A tryptophan, set beside a leucine on one of the target's helices, was the landmark of this binding site. The target was an alpha/beta hydrolase fold protein from Akkermansia glycaniphila, and its partner was a helical minibinder of 88 residues. All structures and binding effects described here were computed, not measured, and may be mistaken.

Target sequence: MPLIYTQEPLPSPSSGKAVPSCITVFIGGFGDWLTGAFFKTMQRVSFPENPETEWRAYYHWDGGSLGMLHDGCSRILHDLSACSESHPDAALLLCGHSYGASAAMHILRQLPFRRDNVLLLTLDAVSRRQPSHRAGGIRHWINCHLTGPFTPIDTIPRIGGRWGHCGDADMNLTFDSSAIASDGHRYAHNRPLPFLTDASHGSPGALAAMQKIVRSLSV

Starting binder sequence: DEDIFQAYQENILFLVFNPDSEESELILEDLDKYLSPEIIKEMRKAVKYLRDFIKSKSGGSNSFSDLSKEDWKEIKDAIVEFVKKILG

Predicted structure:
């Protein structure tokens, strides 16, 4: 287990990597560089049918005063613009957790390009400063959010402005902190994998739903 | 419980790395609902120690890139040790 979880930016368009069917950008919430809560989650999931055709990136976004990642949105926008020009047919998926989820929406509002295959997956999004209003140009938005009794697990998302249910999303999945997830633990803000993997009775979860969309957009 | 342990680590980490934020003050006020005044007092001391430690190592730039592997281990170990005290 690494001592810290470093960013893994998108590869250069000239890197020689195989042509992507999906470009997936993961944005961790505050402190993910130390805890790896979302980093570990992203290692467990892949969106295109062939994982070898997924270009994957992992960024930190905290918006804080600490110097680390202060300009993460500008870096992410720069990297996305380069890849978008080179690979216009790849699905472009932003998947964010907590503060990283609201940052994903903020990034999408500021895209300096347009394409019809932009996808968003928000996992218990948090922000006092970023509204949950849908950015233009999003083809499909799946929102997962936690509800239920507040405990110390919920202090950061509550103080930070939990978005909750997002009326503009194409799909909302609600999880209750008092319920037991498929892995035998309670749903929790800092354990985002069950938000992706867990289905309601007879319905696929957010991961399966987004995989279906990605496959429909790419070959 | 691992989830509660991790959540307290994240709370302390936020307090350590966001010293000037309004959110940090609100987090401490919220934690006062769950923790005794004695534990909150000790948390403030631990947070101050770690803030001073980071500042002394980063030259006041608030950049994590200036921290060595040993510095990160010190920070992580201190947070873990304090959360163990919180959870008993």
């Amino acid at each position: 287990m690494p001592l810290i979880y470093t960013q893994e930016p998108l590869p250069s368009p000239s890197s020689g990597k195989a042509v992507p069917s999906c470009i997936t950008v993961f944005i961790g919430g505050f402190g993910d560089w130390l805890t790896g809560a979302f980093f570990k989650t992203m290692q467990r999931v892949s969106f295109p049918e062939n994982p070898e055709t997924e270009w994957r990136a992992y960024y930190h976004w905290d918006g804080g005063s600490l110097g680390m990642l202060h300009d993460g949105c500008s870096r992410i926008l720069h990297d996305l613009s380069a890849c978008s020009e080179s690979h216009p047919d790849a699905a472009l998926l932003l998947c964010g957790h907590s503060y990283g989820a609201s940052a994903a929406m903020h990034i999408l509002r500021q895209l300096p390009f347009r394409r019809d295959n932009v996808l968003l997956l928000t996992l218990d999004a948090v922000s006092r400063r970023q509204p949950s209003h849908r950015a233009g140009g999003i083809r499909h938005w799946i929102n997962c959010h936690l509800t239920g009794p507040f405990t110390p697990i919920d202090t950061i998302p509550r103080i930070g402005g939990r978005w909750g249910h997002c009326g503009d999303a194409d799909m909302n999945l609600t999880f209750d902190s008092s319920a037991i997830a498929s892995d035998g633990h309670r749903y929790a803000h800092n354990r985002p994998l069950p938000f992706l993997t867990d289905a309601s009775h007879g319905s696929p979860g957010a991961l399966a739903a987004m995989q279906k969309i990605v496959r429909s957009l790419s070959v | 419980d691992e989830d509660i342990f991790q959540a307290y680590q994240e709370n302390i980490l936020f307090l350590v790395f966001n010293p000037d934020s309004e959110e940090s003050e609100l987090i401490l006020e919220d934690l006062d609902k769950y923790l005794s005044p004695e534990i909150i007092k000790e948390m403030r001391k631990a947070v101050k120690y770690l803030r001073d430690f980071i500042k002394s190592k980063s030259g006041g730039s608030n950049s994590f890139s200036d921290l060595s592997k040993e510095d990160w281990k010190e920070i992580k170990d201190a947070i873990v040790e304090f959360v163990k005290k919180i959870l008993g």

That tryptophan, W33, formed a hydrophobic patch with the target's F30 and L34, which met L13 and F14 on binder helix 1. Binder helix 2 ran along the target's T155, R158 and I159, while helix 4 covered the target's L3 and I4. Each variant was made from, and compared with, the best design so far, called the working design.

## Variant 1: positions 4 and 6

Our model suggested that I4→P with Q6→F hindered recognition of the target. Proline kept the binder's contact with target I153, and phenylalanine lay against target T35 and N190. However, the hydrogen bonds from binder Q6 and D3 to N190 both disappeared. Phenylalanine has no side-chain donor or acceptor, and proline lacks a backbone NH, so either may have unsettled this end of helix 1. The starting sequence remained the working design.

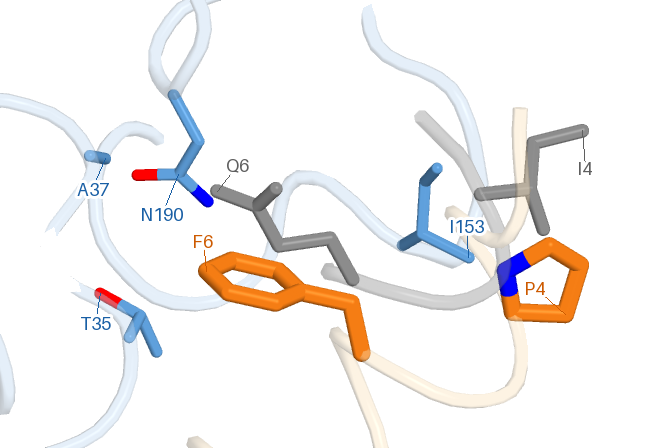
Q6→F and I4→P near target T35, I153 and N190, with old side chains in gray, new ones in orange and target residues in blue. Only one of the repeated predictions is pictured each time, with dashes for its possible hydrogen bonds; the text goes by what most predictions agree on, which may be fewer bonds.

## Variant 2: positions 14 and 31

When F14→W and L31→E were made in this binder, predicted binding went down. The larger ring at position 14 kept target F30 but exchanged I156 for Y99. Binder L31 had only grazed target T155, and glutamate found no lasting partner. Helix 1 also lost its hydrogen bonds to target N190, perhaps because the indole nudged it aside. Neither change was kept.

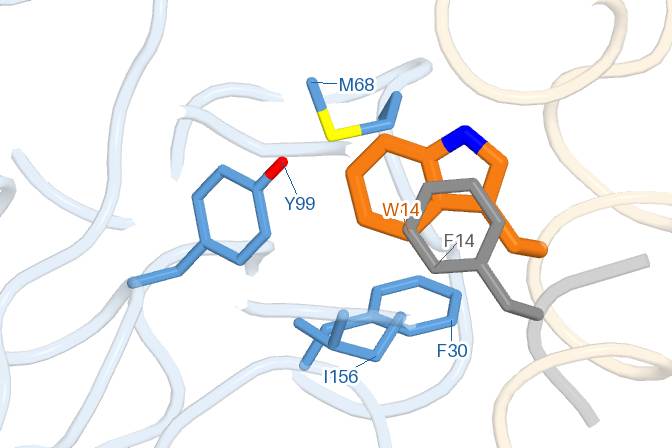
F14→W with target F30, Y99 and I156.

## Variant 3: positions 65, 72 and 76

Modeling suggested that, upon S65→K, W72→K and K76→R, the binder gained affinity. Where serine had lacked a partner, K65 formed a salt bridge with target D71. R76 preserved the lysine's contacts with target L3 and L34, reached P2 and hydrogen-bonded to the L3 backbone. Arginine suits such an edge, offering a carbon chain for hydrophobic neighbors and a tip rich in donors.

These gains apparently outweighed the loss of W72, which had rested on target L3, I4 and W33; K72 only brushed the last two. All three changes entered the working design, with their individual contributions unresolved.

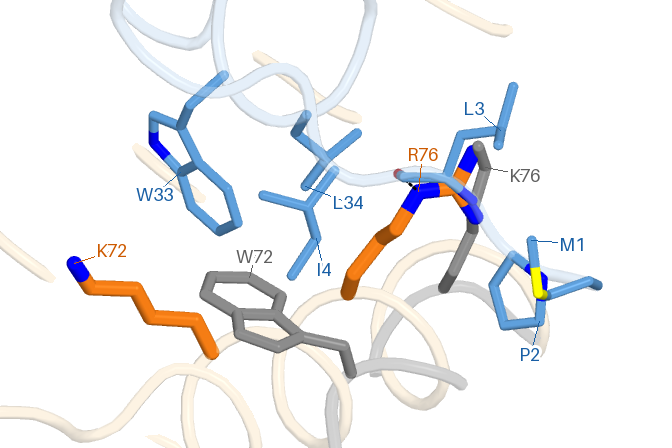
K76→R and W72→K beside target P2, L3, I4, W33 and L34.

## Variant 4: positions 7 and 10

Taken together, A7→S and E10→L appeared to favor binding in the model. Serine retained alanine's contact with target I153 and added a hydrogen bond to D154. Leucine extended glutamate's contact with target T35 to F30 and G31, plausibly a better match for this largely nonpolar surface than a carboxylate. Binder N11 also gained hydrogen bonds to target T155 and the I153 backbone. Both changes were carried forward.

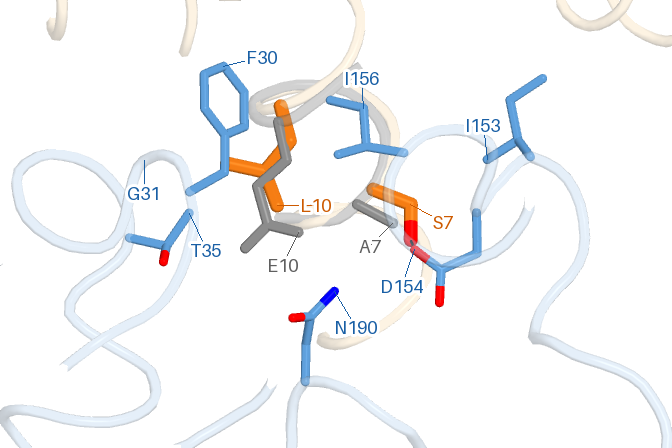
E10→L and A7→S among target F30, G31, T35, I153 and D154.

## Variant 5: positions 34 and 73

Our model suggested that Y34→Q with K73→M enhanced recognition. Tyrosine had leaned on target P152 and I153, whereas glutamine touched only I153. Methionine spanned target L3 and I4, where lysine had reached only I4. An uncharged, flexible chain on these aliphatic residues was a plausible source of the gain, though shedding the ring may also have helped. The pair joined the working design.

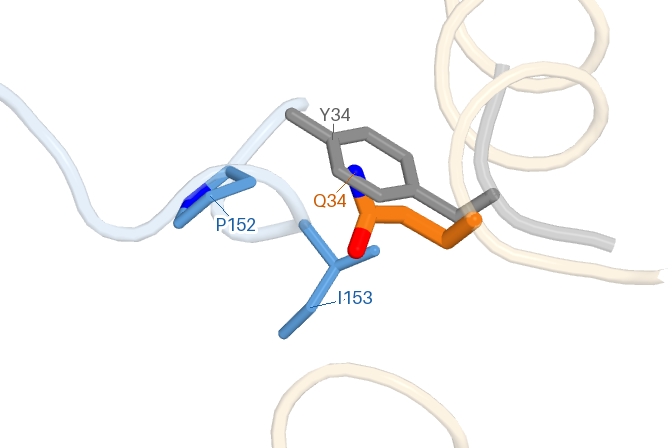
Y34→Q next to target P152 and I153.

## Variant 6: positions 4, 69 and 77

With I4→L, K69→A and D77→E, computed binding went down. Binder L4 sat more firmly on target I153 than isoleucine had, but A69 largely gave up the lysine's contact with target I4. Position 77 stayed clear of the target throughout. The hydrogen bond from binder S7 to target D154 also vanished, so the losses may have exceeded the local gain. The working design was unchanged.

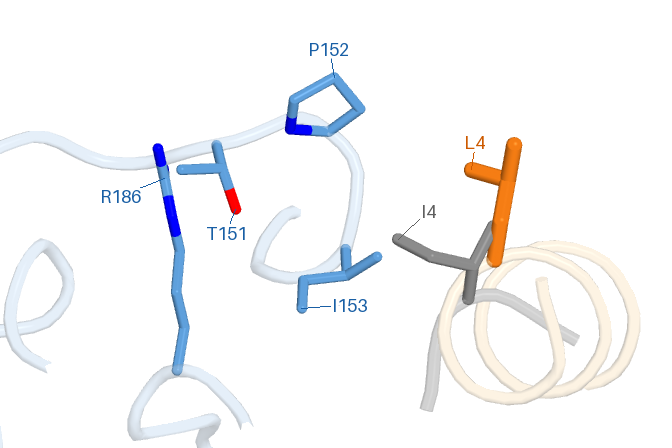
I4→L near target T151, I153 and R186.

## Variant 7: positions 31 and 65

Modeling suggested that, upon L31→F and K65→E, the binder lost affinity. Phenylalanine gave up the leucine's faint contact with target I153. K65 had by now only a loose association with target G63 and D71, and glutamate instead hydrogen-bonded to target Q7. A negative charge near D71 may have been unwelcome, and the bond from binder S7 to target D154 was lost too. Both changes were discarded.

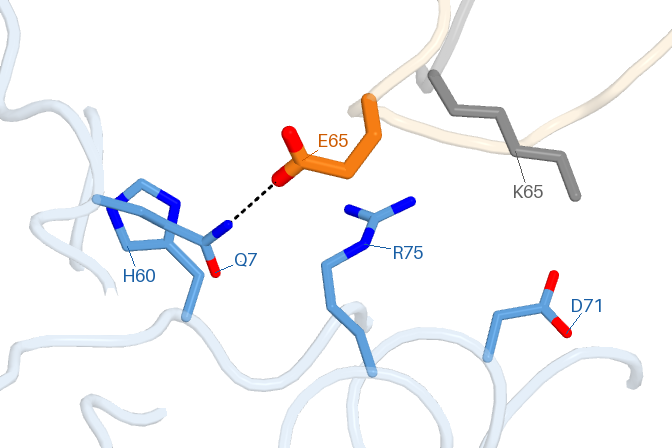
K65→E with target Q7, H60, D71 and R75.

## Variant 8: positions 26 and 75

As a pair, L26→E and I75→V appeared to disfavor binding in the model. E26 kept the leucine's contact with target I159 and added a salt bridge to R158, while V75, like isoleucine, merely skimmed target W33. The contacts alone did not explain the decline. An exposed salt bridge often repays little of its desolvation cost, and leucine may simply have fitted I159 better. The working design stood.

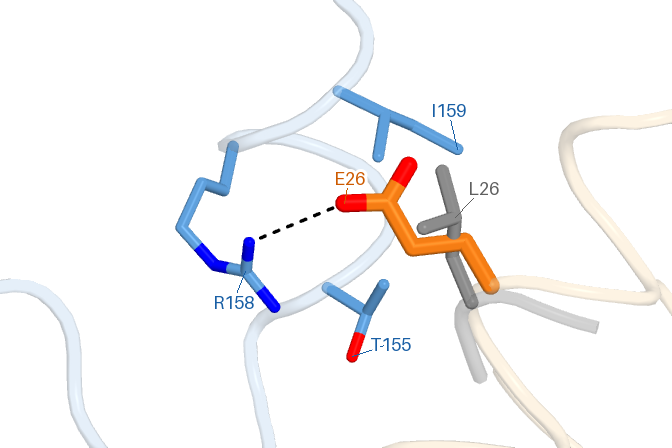
L26→E beside target T155, R158 and I159.

## Variant 9: positions 9 and 39

Our model suggested that Q9→M with I39→M left recognition about the same. M9 added target L34 to the glutamine's contact with T35, and position 39, on helix 3, had no steady partner before or after. The extra hydrophobic contact brought no evident net benefit, and the pair was not adopted.

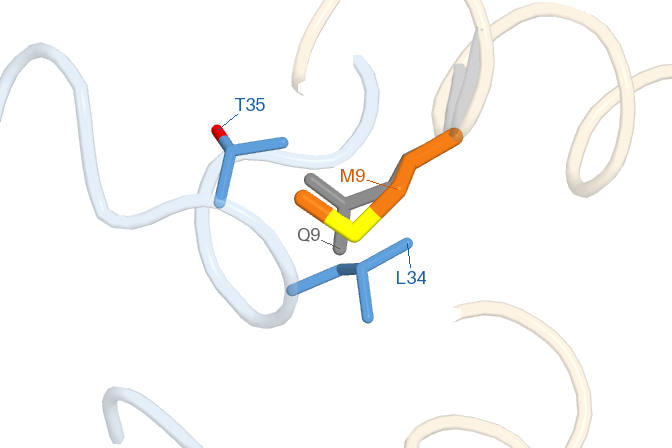
Q9→M against target L34 and T35.

## Variant 10: positions 14 and 75

When F14→W was combined with I75→P, predicted binding went down. This time tryptophan kept both of the phenylalanine's partners, target F30 and I156. Proline lost the isoleucine's slight contact with target W33 and, inside helix 4, probably disturbed the backbone. Tryptophan had now appeared in two poorer variants, but never alone, so its own cost remained uncertain. Neither change was retained.

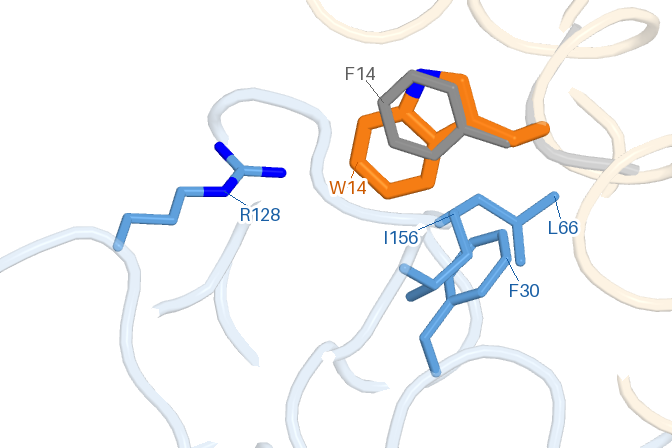
F14→W with target F30, L66 and I156.

## Variant 11: positions 3 and 26

Modeling suggested that, upon D3→W and L26→Y, the binder lost affinity. Tryptophan kept the aspartate's contacts with target A188 and R191 and spread onto T151 and I153, but sacrificed its salt bridge to R186. Tyrosine met target I159, as leucine had, and binder S7 lost its bond to target D154. Charge pairing may have mattered more than coverage at this basic rim. The working design stayed as it was.

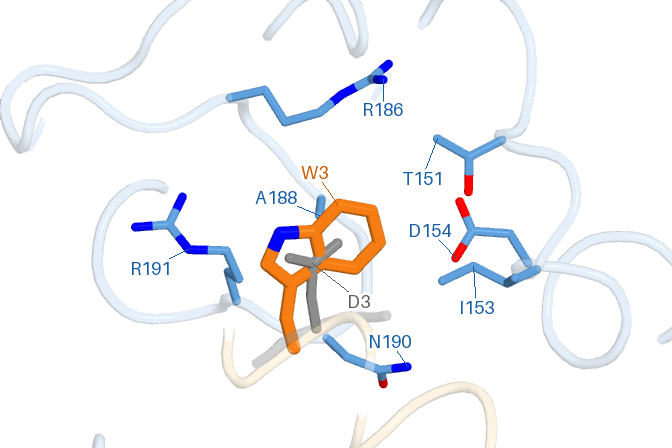
D3→W among target T151, I153, R186, A188 and R191.

## Variant 12: positions 27 and 76

Together, I27→N and R76→A appeared to disfavor binding strongly in the model. I27 had nestled against target T155 and I156, whereas asparagine held no steady contact. R76 had covered target L3, I4 and L34, a surface that alanine could scarcely reach. The binder shifted on the target, and its L10 came away from target F30. Removing supports from two helices at once probably explained the size of the drop, and the variant was rejected.

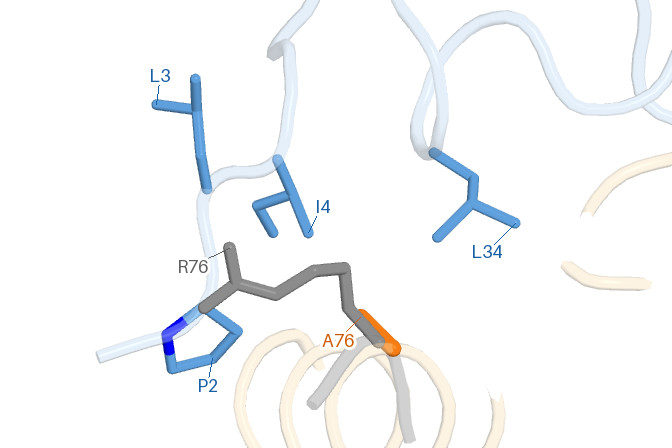
R76→A near target P2, L3, I4 and L34.

## Variant 13: positions 11 and 23

Our model suggested that N11→D with E23→A hindered recognition. Aspartate lost the asparagine's hydrogen bond to the target's I153 backbone, as would be expected if the amide had been the donor. Alanine still touched target I159 but lost the glutamate's salt bridge to R128. Binder S7 switched its bond from target D154 to the I153 backbone, evidently without making up the difference. Both changes were dropped.

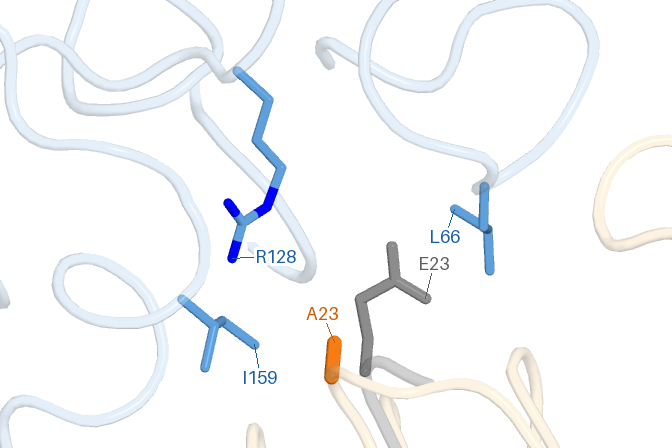
E23→A with target L66, R128 and I159.

## Variant 14: positions 34 and 73

With Q34→W and M73→L, computed binding went down. Tryptophan rested on target P152 instead of I153, while leucine kept the methionine's partners, target L3 and I4. Binder Y8 lost target I153, and S7 lost its bond to D154. A bulky ring at position 34 may have crowded this loop, consistent with the earlier gain when tyrosine left, although position 73 changed both times. Q34 and M73 stayed in the working design.

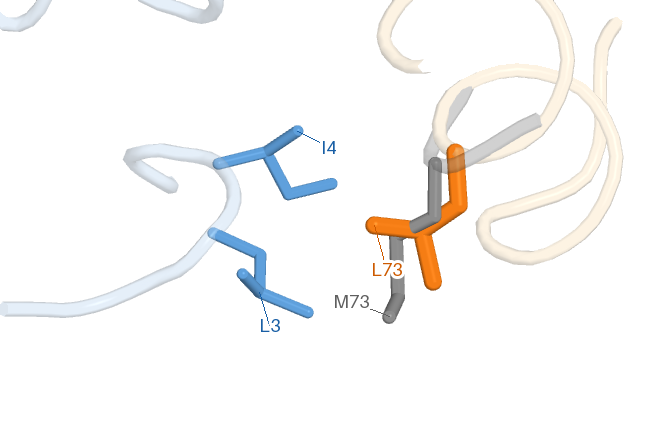
M73→L against target L3 and I4.

## Variant 15: positions 6 and 18

Modeling suggested that, upon Q6→E and N18→L, the binder lost affinity. E6 kept the glutamine's contact with target T35 and gained a salt bridge to K40. Position 18 merely traded a glancing contact with target S65 for one with L66. Meanwhile binder L10 lost target F30 and S7 lost its bond to D154, suggesting that helix 1 had settled less favorably. The pair was set aside.

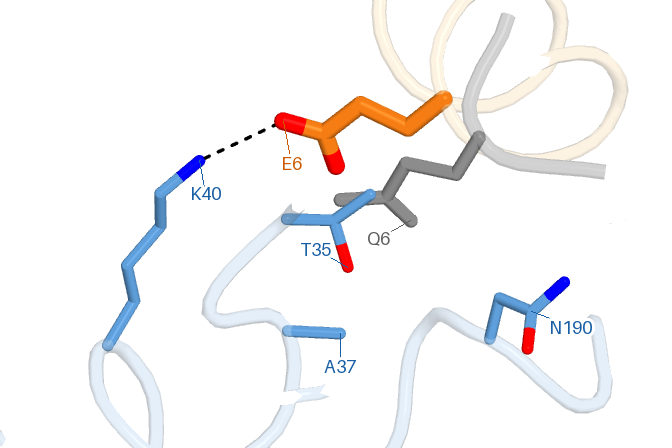
Q6→E near target T35, A37, K40 and N190.

## Variant 16: positions 14 and 64

Taken together, F14→L and F64→I appeared to disfavor binding in the model. L14 retained target F30 and I156 and added L66, while I64 retained target W33 and added D62. Yet binder S7 and N11 lost their hydrogen bonds to target D154 and I153, and E23 loosened its contact with R128. The flat rings may have seated the binder better than branched chains did. Neither change was kept.

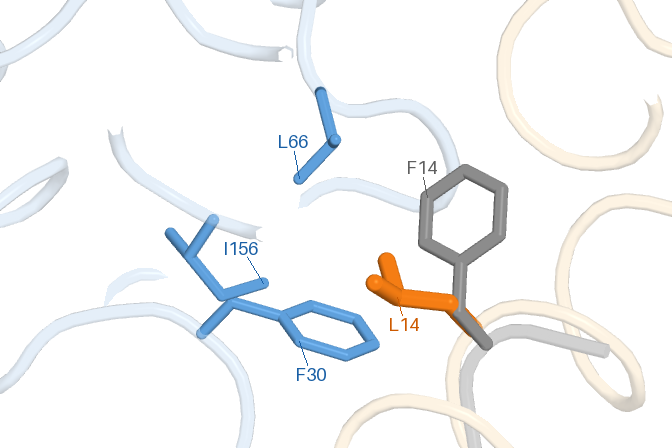
F14→L with target F30, L66 and I156.

## The final design and its lessons

The best design was variant 5, which carried A7→S, E10→L, Y34→Q, S65→K, W72→K, K73→M and K76→R. Its predicted binding was far better than the starting binder's, and its interface was modeled with confidence.

Final binder sequence: DEDIFQSYQLNILFLVFNPDSEESELILEDLDKQLSPEIIKEMRKAVKYLRDFIKSKSGGSNSFKDLSKEDKMEIRDAIVEFVKKILG

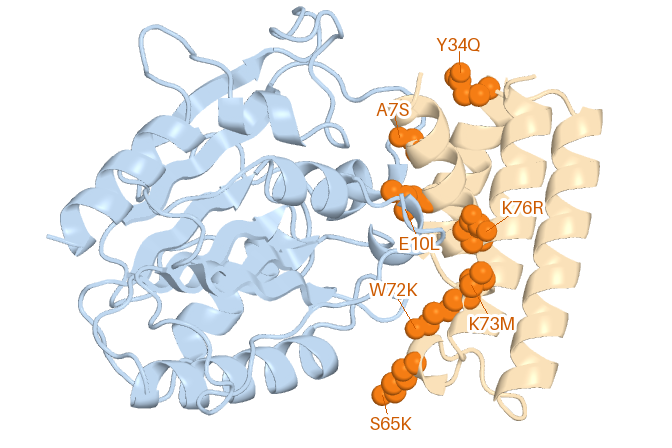
The final complex, with the target in pale blue, the binder in pale orange and side chains that differ from the start as orange spheres.

Because changes always came in groups, preferences at single positions remained inferences. The predictions favored a hydrophobic center, with binder L10, L13, F14 and F64 over the target's F30, W33 and L34, and binder L26 and I27 along target T155, I156 and I159. On helix 4, they favored long side chains, notably M73 and R76, across target L3 and I4.

Around this center, they favored specific polar partners: a small hydroxyl at binder position 7 for target D154, an amide at 11 for the I153 backbone, and acids at 3, 23 and 30 for target R186, R128 and R158. Glutamine at 34 and lysine at 65 accompanied better predictions than their alternatives.

The predictions argued against helix prolines, large rings at binder positions 3 and 34, replacing F14 or L26, and above all stripping away I27 and R76 together. New salt bridges and extra contacts were no guarantee of predicted improvement, which went with keeping the hydrophobic center covered and its neighboring hydrogen bonds intact.